Redesigning a nanobody against a Bacillaceae GGDEF domain-containing protein

The target, a GGDEF domain-containing protein: YATPVYDQEGLIAIQGVLRDISEKVELQQRLEYKVTHDALTNVYNRGFFESQLDYFNWKRDVPVAVLICDVDELKLVNDHFGHRVGDSLIRETAKLLNSTVIENGIVARIGGDEFAVIFINTELLHIEKYLTDLRKEIDLFNSVSRPYRVKISVGYAYSPSSLGKMDALFVEADKKMYEEKIGKRKLVEL

The starting nanobody binder, numbered sequentially along its chain: EVQLVESGGGLVQPGGSLRLSCAASGFTSSGFGMAWFRQAPGKEREGVSGINLIDGSTYYADSVKGRFTISSDNAKNTVYLQMNSLRPEDTAVYYCARGLPSHHKWGDAEYYNYWGKGTLVTVSS

The two are predicted to dock like this:
């Protein structure tokens, strides 16, 4: 019944069918969202991130970058101010990563204090611009007095071809992130 | 389907040695990190040793450094844990795990998606 029904029972039947279909679609969309997104931050979750690594590793060849980001001093914030404040730090970090939008960027939380970004069909200059914009947004966020500051360590790796490369890109990005993290410790301690 | 099967557990006297094996089978499209975790009765699961299959980097908990050695045989899809100078406090169920841990998260169980069923190691006189 694509046309309007001339009596109540016909109209109710058309509405009933459309409502029933709409409810199934909404339920399926809610389930898909929960399976693919991190509950604390609403960015993608680890499972979705891994599925995207696999997809670009095996199914589609594009220029790609992987960025790994670690939230500095989360344990100290949790120990000093409690887990509610630590959760706020994680949420705000996720907002900053996600709000510095790249049209084809996939932002995911992959661990308690770790995030990753996959940049699809991209160039090295786009990654560098993302990082420049992100640092500006972090500086703006930190210009307001809070119990914590957002501090991150970041590494990334780029390849003009994704097929067979995604695990190696992850490992390279992670190494660069950790080198940045270790460099900060050496400067502070002495 | 990825399966991880541990073997090599058993009863050993203090100061003795055991070698654990973890055989991986099935296709995995993500998972360059493998690690051994252990859980003693009444305690939380803890990371023991890890290895990055891409670059060969190895990691150890402070409590086992110098006594345990992790290695891999990529041709056999098998990871080993050589445990020497065993102590009663090493008594636990040892689990093999595979996932995508970052460098400094090698010992964090949430980074591992695939787990074996465990093998019991008992160190007792």
């Amino acid at each position: 019944y694509a046309t309007p029904v001339y009596d109540q029972e016909g109209l109710i039947a058309i509405q009933g069918v459309l409502r029933d279909i709409s409810e199934k679609v909404e339920l399926q969309q809610r389930l898909e969202y929960k399976v693919t997104h991190d509950a604390l931050t609403n960015v993608y979750n680890r499972g979705f991130f891994e599925s995207q690594l696999d997809y670009f590793n095996w199914k589609r060849d594009v220029p790609v970058a992987v960025l790994i980001c670690d939230v500095d001093e989360l344990k100290l914030v949790n120990d000093h101010f409690g887990h509610r404040v630590g959760d706020s730090l994680i949420r705000e970090t996720a907002k900053l990563l996600n709000s510095t939008v790249i049209e084809n960027g996939i932002v995911a939380r992959i661990g308690g204090d770790e995030f990753a970004v996959i940049f699809i069909n991209t160039e090295l200059l786009h990654i560098e611009k993302y990082l420049t914009d992100l640092r500006k947004e972090i500086d703006l966020f930190n210009s307001v007095s809070r119990p914590y500051r957002v501090k991150i360590s970041v590494g990334y790796a780029y390849s003009p071809s994704s097929l067979g490369k995604m695990d190696a890109l992850f490992v390279e990005a992670d190494k660069k992130m950790y080198e940045e993290k270790i460099g900060k410790r050496k400067l502070v301690e002495l | 389907e990825v399966q991880l099967v541990e073997s090599g557990g058993g009863l050993v006297q203090p100061g003795g040695s055991l070698r654990l094996s973890c055989a991986a089978s099935g296709f995995t499209s993500s998972g360059f990190g493998m690690a051994w975790f252990r859980q003693a009765p009444g305690k939380e699961r803890e990371g023991v040793s890890g290895i990055n299959l891409i670059d060969g980097s190895t990691y150890y908990a402070d409590s086992v450094k110098g006594r345990f050695t992790i290695s891999s045989d990529n041709a056999k899809n098998t990871v080993y844990l050589q445990m020497n100078s065993l102590r009663p406090e090493d008594t636990a169920v040892y689990y093999c795990a595979r996932g995508l841990p970052s460098h400094h998260k090698w010992g964090d169980a949430e980074y591992y998606n695939y787990w074996g069923k465990g093998t019991l190691v008992t160190v007792s006189s």

Every structure and effect described here is a computed prediction, not a measurement.

Round 1. Binder S29 hydrogen-bonds to target D54 and rests against W58, while binder D55 grazes target V171 and K175. What does S29→P + D55→G do to binding?

Result: It weakens predicted binding, so the starting design remains the baseline. No reliable pose emerges. Losing serine's hydroxyl or altering loop flexibility could be responsible, but neither change is tested alone.

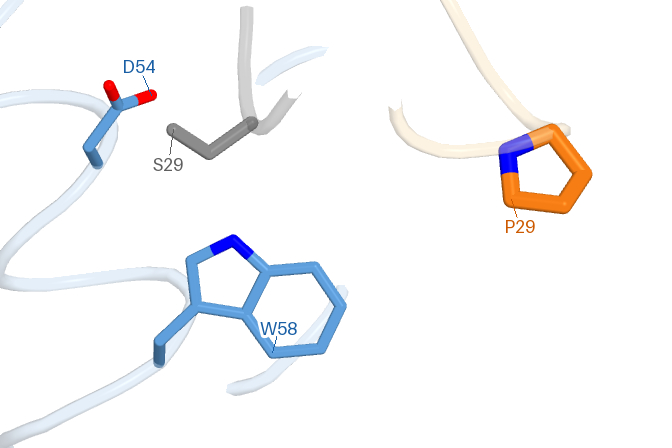
S29→P overlaid on the earlier pose near target D54 and W58, with the old side chain gray, the new one orange and target residues blue. In every panel, a dashed line is a polar contact in that particular model; some don't hold up in repeat predictions, and the text doesn't count them.

Round 2. Binder Y111, in CDR3, contacts target R46, I110 and G111 and hydrogen-bonds to E114. What would you expect Y111→F to do to binding strength, if anything?

Result: It is expected to weaken it greatly, and the baseline stands. The variant cannot be placed with confidence. Phenylalanine lacks only the hydroxyl, which suggests that the bond to target E114 matters.

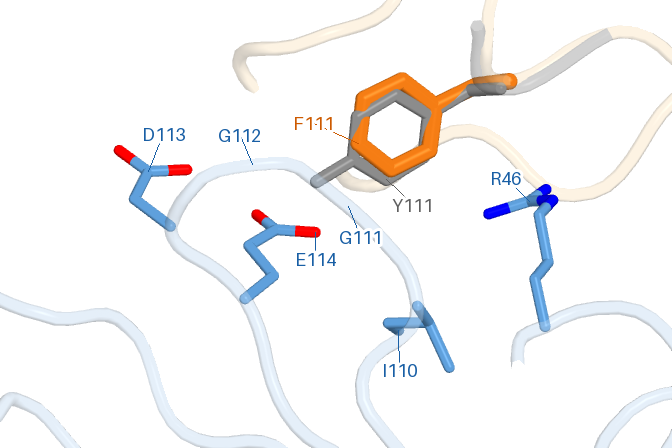
Y111→F beside target R46, I110, G111 and E114.

Round 3. Binder L100 lies against target E50 and bonds to R46 through the backbone. Binder E110 touches target G111 and bonds to the G112 backbone. What happens to affinity with L100→W + E110→D?

Result: Predicted affinity rises, and both changes enter the baseline. W100 spreads over target E50, L53 and D54 and hydrogen-bonds to D167, while binder D110 makes a backbone bond to target R46. The broad indole ring may outweigh contacts lost here and elsewhere, though the credit cannot be divided between the changes.

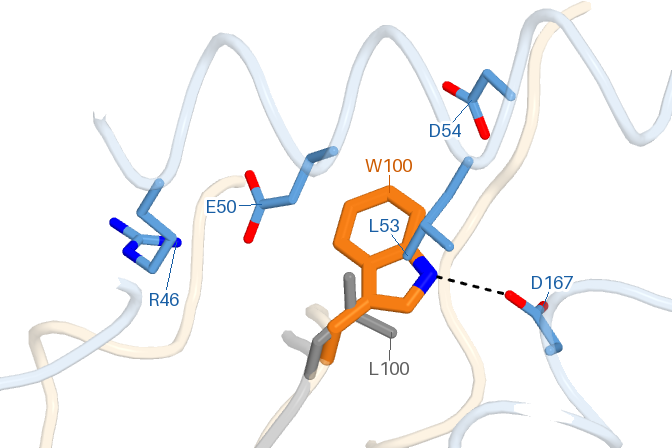
L100→W among target R46, E50, L53, D54 and D167.

Round 4. Binder Y111 now sits against target I110 and G111, still bonded to E114. Statement: Y111→R would impair recognition of the target. True?

Result: True, as modelled, so tyrosine stays. Arginine forms a salt bridge with target E114 but brings positive charge close to R46. Repulsion and lost ring packing probably cost more than the bridge returns.

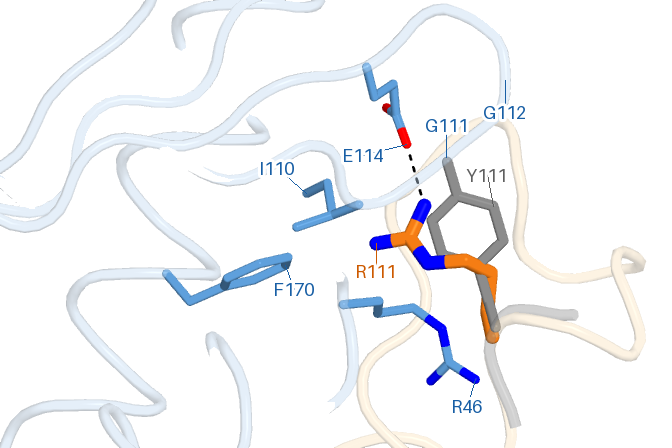
Y111→R near target R46, I110, G111 and E114.

Round 5. Binder H104 leans on target Y178, and binder N113 hydrogen-bonds to target E50. After H104→S + N113→G, how well does the nanobody bind?

Result: Better than before, by prediction, and both changes carry forward. S104 only brushes target E114, and G113 has no lasting contact, so the contacts do not explain the gain.

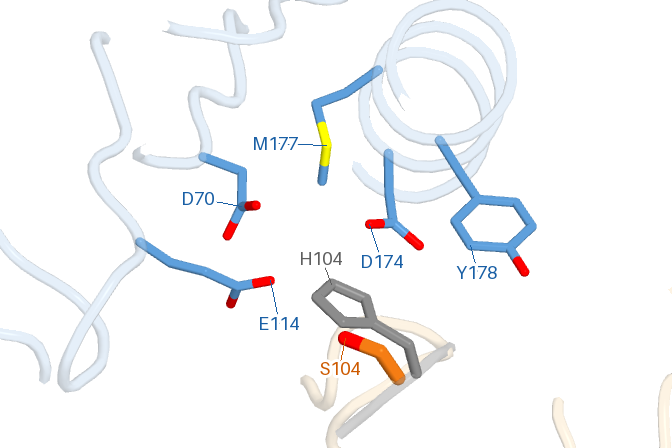
H104→S with target D70, E114 and Y178.

Round 6. Binder D110 makes a backbone hydrogen bond to target R46. Does D110→P retain, exceed or fall short of the baseline's binding?

Result: Its computed binding falls short, and aspartate stays. The bond survives, and binder T28 gains a backbone bond to target W58. Proline's rigidity, or the loss of negative charge near target R46, may be the cost.

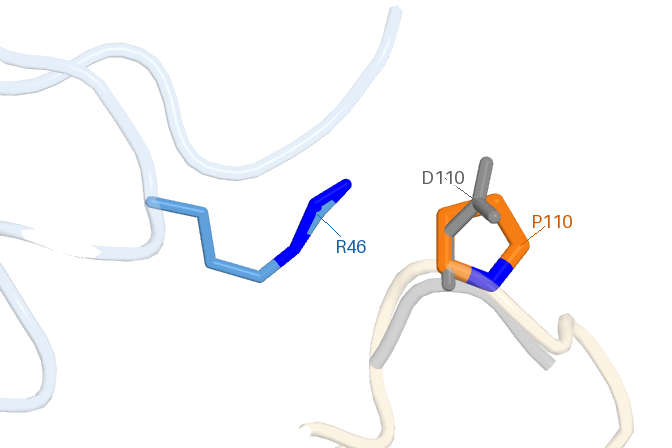
D110→P next to target R46.

Round 7. Binder Y111 still touches target I110 and G111 and bonds to E114. What does Y111→N do to binding?

Result: It weakens modelled binding and is dropped. Asparagine contacts and hydrogen-bonds to target R46 instead. It seems too short to do tyrosine's work.

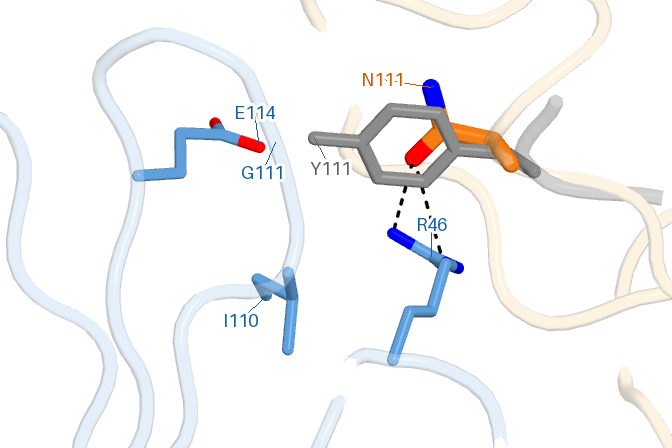
Y111→N with target R46, I110, G111 and E114.

Round 8. Binder F32, in CDR1, nestles against target D167, F170 and V171, while binder Y114 skims target D54. What would you expect from F32→E + Y114→F?

Result: Predicted binding is much weaker, with no dependable pose, and neither change is kept. A carboxylate probably suits this greasy patch beside an aspartate poorly, although Y114→F may contribute.

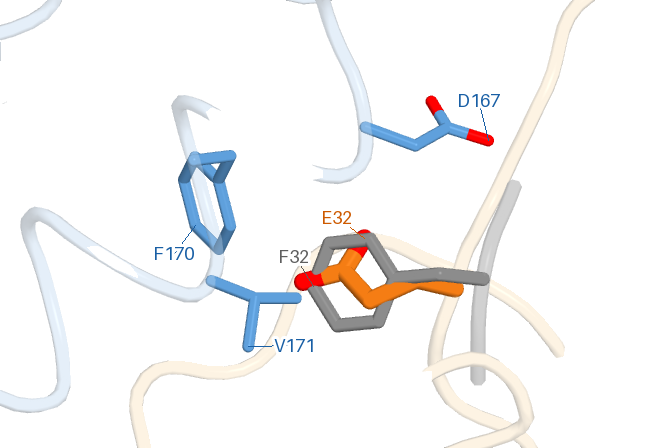
F32→E beside target D167, F170 and V171.

Round 9. Binder S102, in CDR3, hydrogen-bonds to target E114. What happens to affinity when S102→T is introduced?

Result: Computed affinity rises, and T102 joins the baseline. It keeps the bond and adds packing against target E114, F170 and D174. Its extra methyl likely fills spare room while the hydroxyl stays engaged. Binder I54 also gains contact with target D167, and binder S104 bonds to target E114.

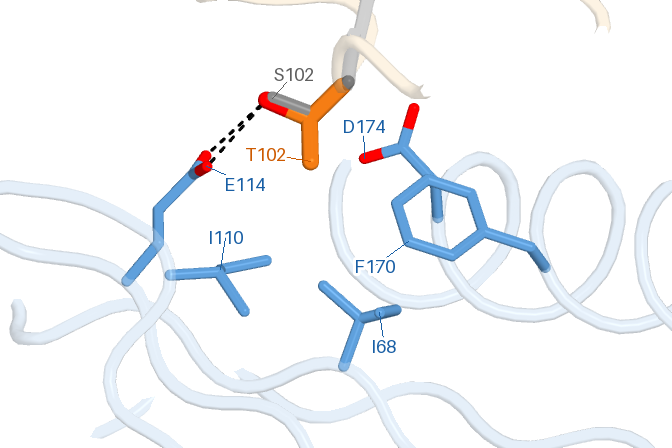
S102→T among target I68, I110, E114, F170 and D174.

Round 10. Binder P101 lightly touches target F170, and binder S104 bonds to target E114. Statement: P101→L + S104→I would impair recognition. True?

Result: True, and severely so in the prediction, leaving the baseline unchanged. L101 still only grazes target F170, while binder I104 gains packing against target D70, M177, Y178 and K181. Binder W100 loses its bond to target D167, which may mean that the loop shifts without proline, but either change could be at fault.

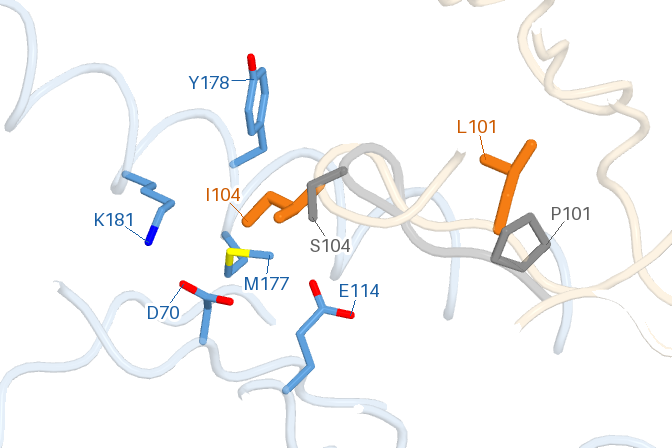
P101→L + S104→I with target D70, E114, M177, Y178 and K181.

Round 11. Binder H103 rests against target D174 and Y178, with a backbone bond to D174. After H103→I, how well does the nanobody bind?

Result: It is predicted to bind better and becomes the baseline, although binder S104 loses its bond to target E114. I103 keeps the backbone bond and lies against target K175 and Y178. Its branched hydrocarbon plausibly suits the lysine's aliphatic stem and the tyrosine's ring.

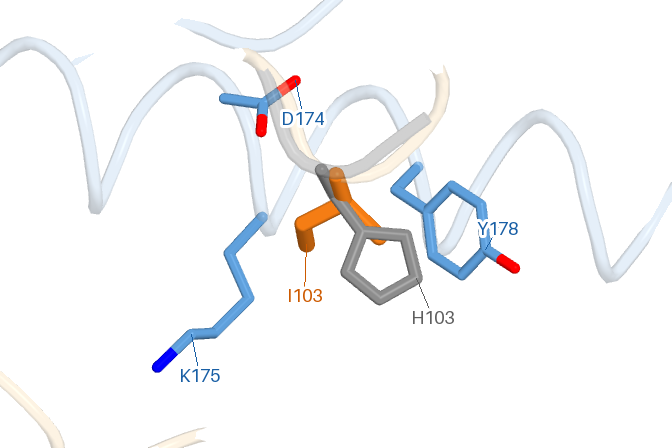
H103→I beside target D174, K175 and Y178.

Round 12. Binder P101 makes only glancing contact with target F170. Determine whether P101→G retains, exceeds or falls short of the baseline's binding.

Result: Modelled binding falls far short, so proline stays. Glycine has no persistent target contact. So large a loss from so little contact suggests that proline holds CDR3 in shape, which would also fit round 10.

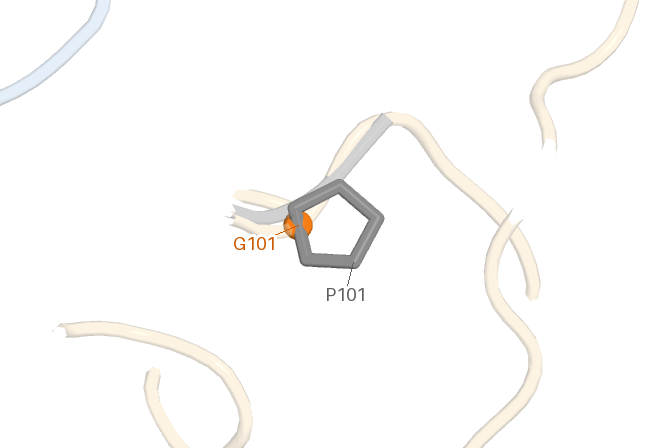
P101→G, with no target residue near enough to draw.

Round 13. Binder T102 bonds to target E114 and fits against it, F170 and D174. What does T102→L do to binding?

Result: It sharply weakens predicted binding and is discarded. Leucine keeps those neighbours and reaches target I110, but loses the hydrogen bond. The site appears to favor a small hydroxyl-bearing residue over greasy bulk.

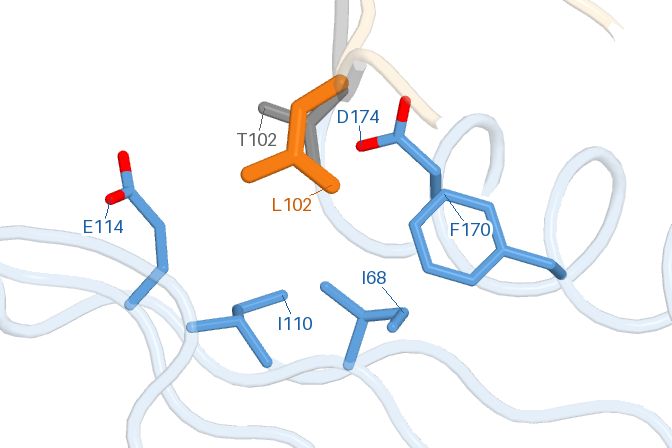
T102→L among target I68, I110, E114, F170 and D174.

Round 14. Binder I54, in CDR2, touches target D167. What would you expect I54→L to do to binding strength, if anything?

Result: Nothing notable is predicted, and the baseline keeps isoleucine. Leucine makes the same contact, so the exact branching seems unimportant here.

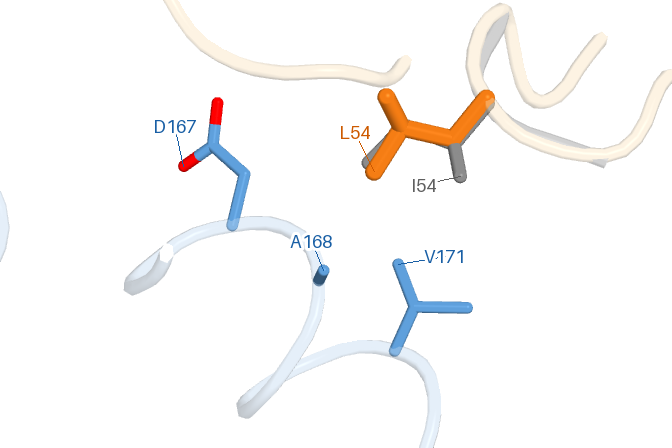
I54→L near target D167, A168 and V171.

Round 15. Binder Y111 lies against target I110 and G111 and bonds to E114. What happens to affinity with Y111→E?

Result: Predicted affinity falls, and tyrosine remains. Glutamate forms a salt bridge with target R46 but sits near the like charge of E114. This mirrors round 4: either charge apparently meets a repelling neighbour.

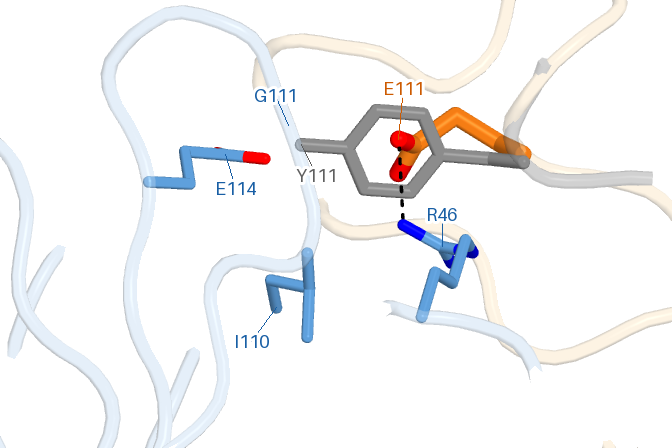
Y111→E beside target R46, I110, G111 and E114.

Round 16. Binder I103 contacts target D174, K175 and Y178, and binder Y111 engages target I110, G111 and E114. Statement: I103→V + Y111→I would impair recognition. True?

Result: True, with a large computed loss, and neither change is adopted. V103 no longer reaches target K175, and binder I111 makes only a backbone bond to target R46. Earlier rounds point to the missing tyrosine, though valine may add to the damage.

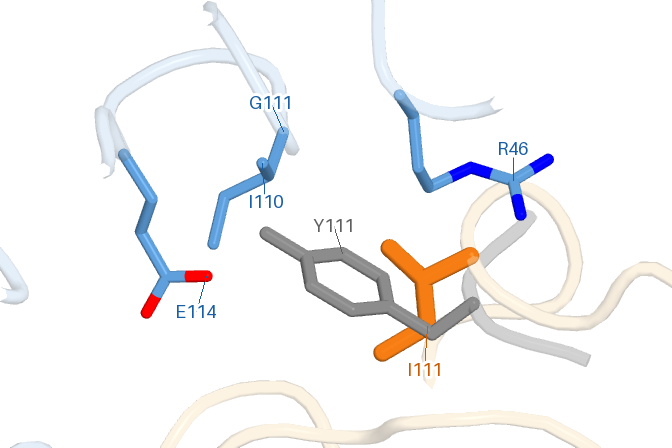
Y111→I near target R46, I110, G111 and E114.

The best design carries L100→W + S102→T + H103→I + H104→S + E110→D + N113→G. It is predicted to bind far better than the starting nanobody, with a confidently modelled interface.

Its sequence: EVQLVESGGGLVQPGGSLRLSCAASGFTSSGFGMAWFRQAPGKEREGVSGINLIDGSTYYADSVKGRFTISSDNAKNTVYLQMNSLRPEDTAVYYCARGWPTISKWGDADYYGYWGKGTLVTVSS

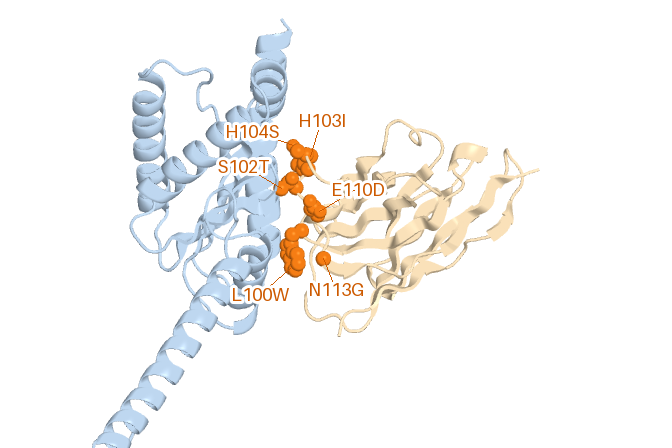
The final complex, with the target pale blue, the binder pale orange and the changed side chains as orange spheres.

The predictions favor an interface carried mainly by CDR3, with hydroxyls offered to target E114 by binder T102 and Y111. Threonine adds packing with little bulk, and no tested replacement matches tyrosine's pairing of ring and hydroxyl. They also favor proline at binder position 101, probably for loop shape, and isoleucine at 103 against target K175 and Y178.

Paired changes give less direct support for aromatic binder residues at 32 and 100, aspartate at 110 and small residues at 104 and 113. Binder position 54 accepts isoleucine or leucine. Binder K105 forms a salt bridge with target D113, but its importance is untested.

The predictions argue against placing a charge at binder position 111, between target R46 and E114, against proline at binder position 110, and against trading the hydroxyl at 102 for a larger hydrophobic side chain.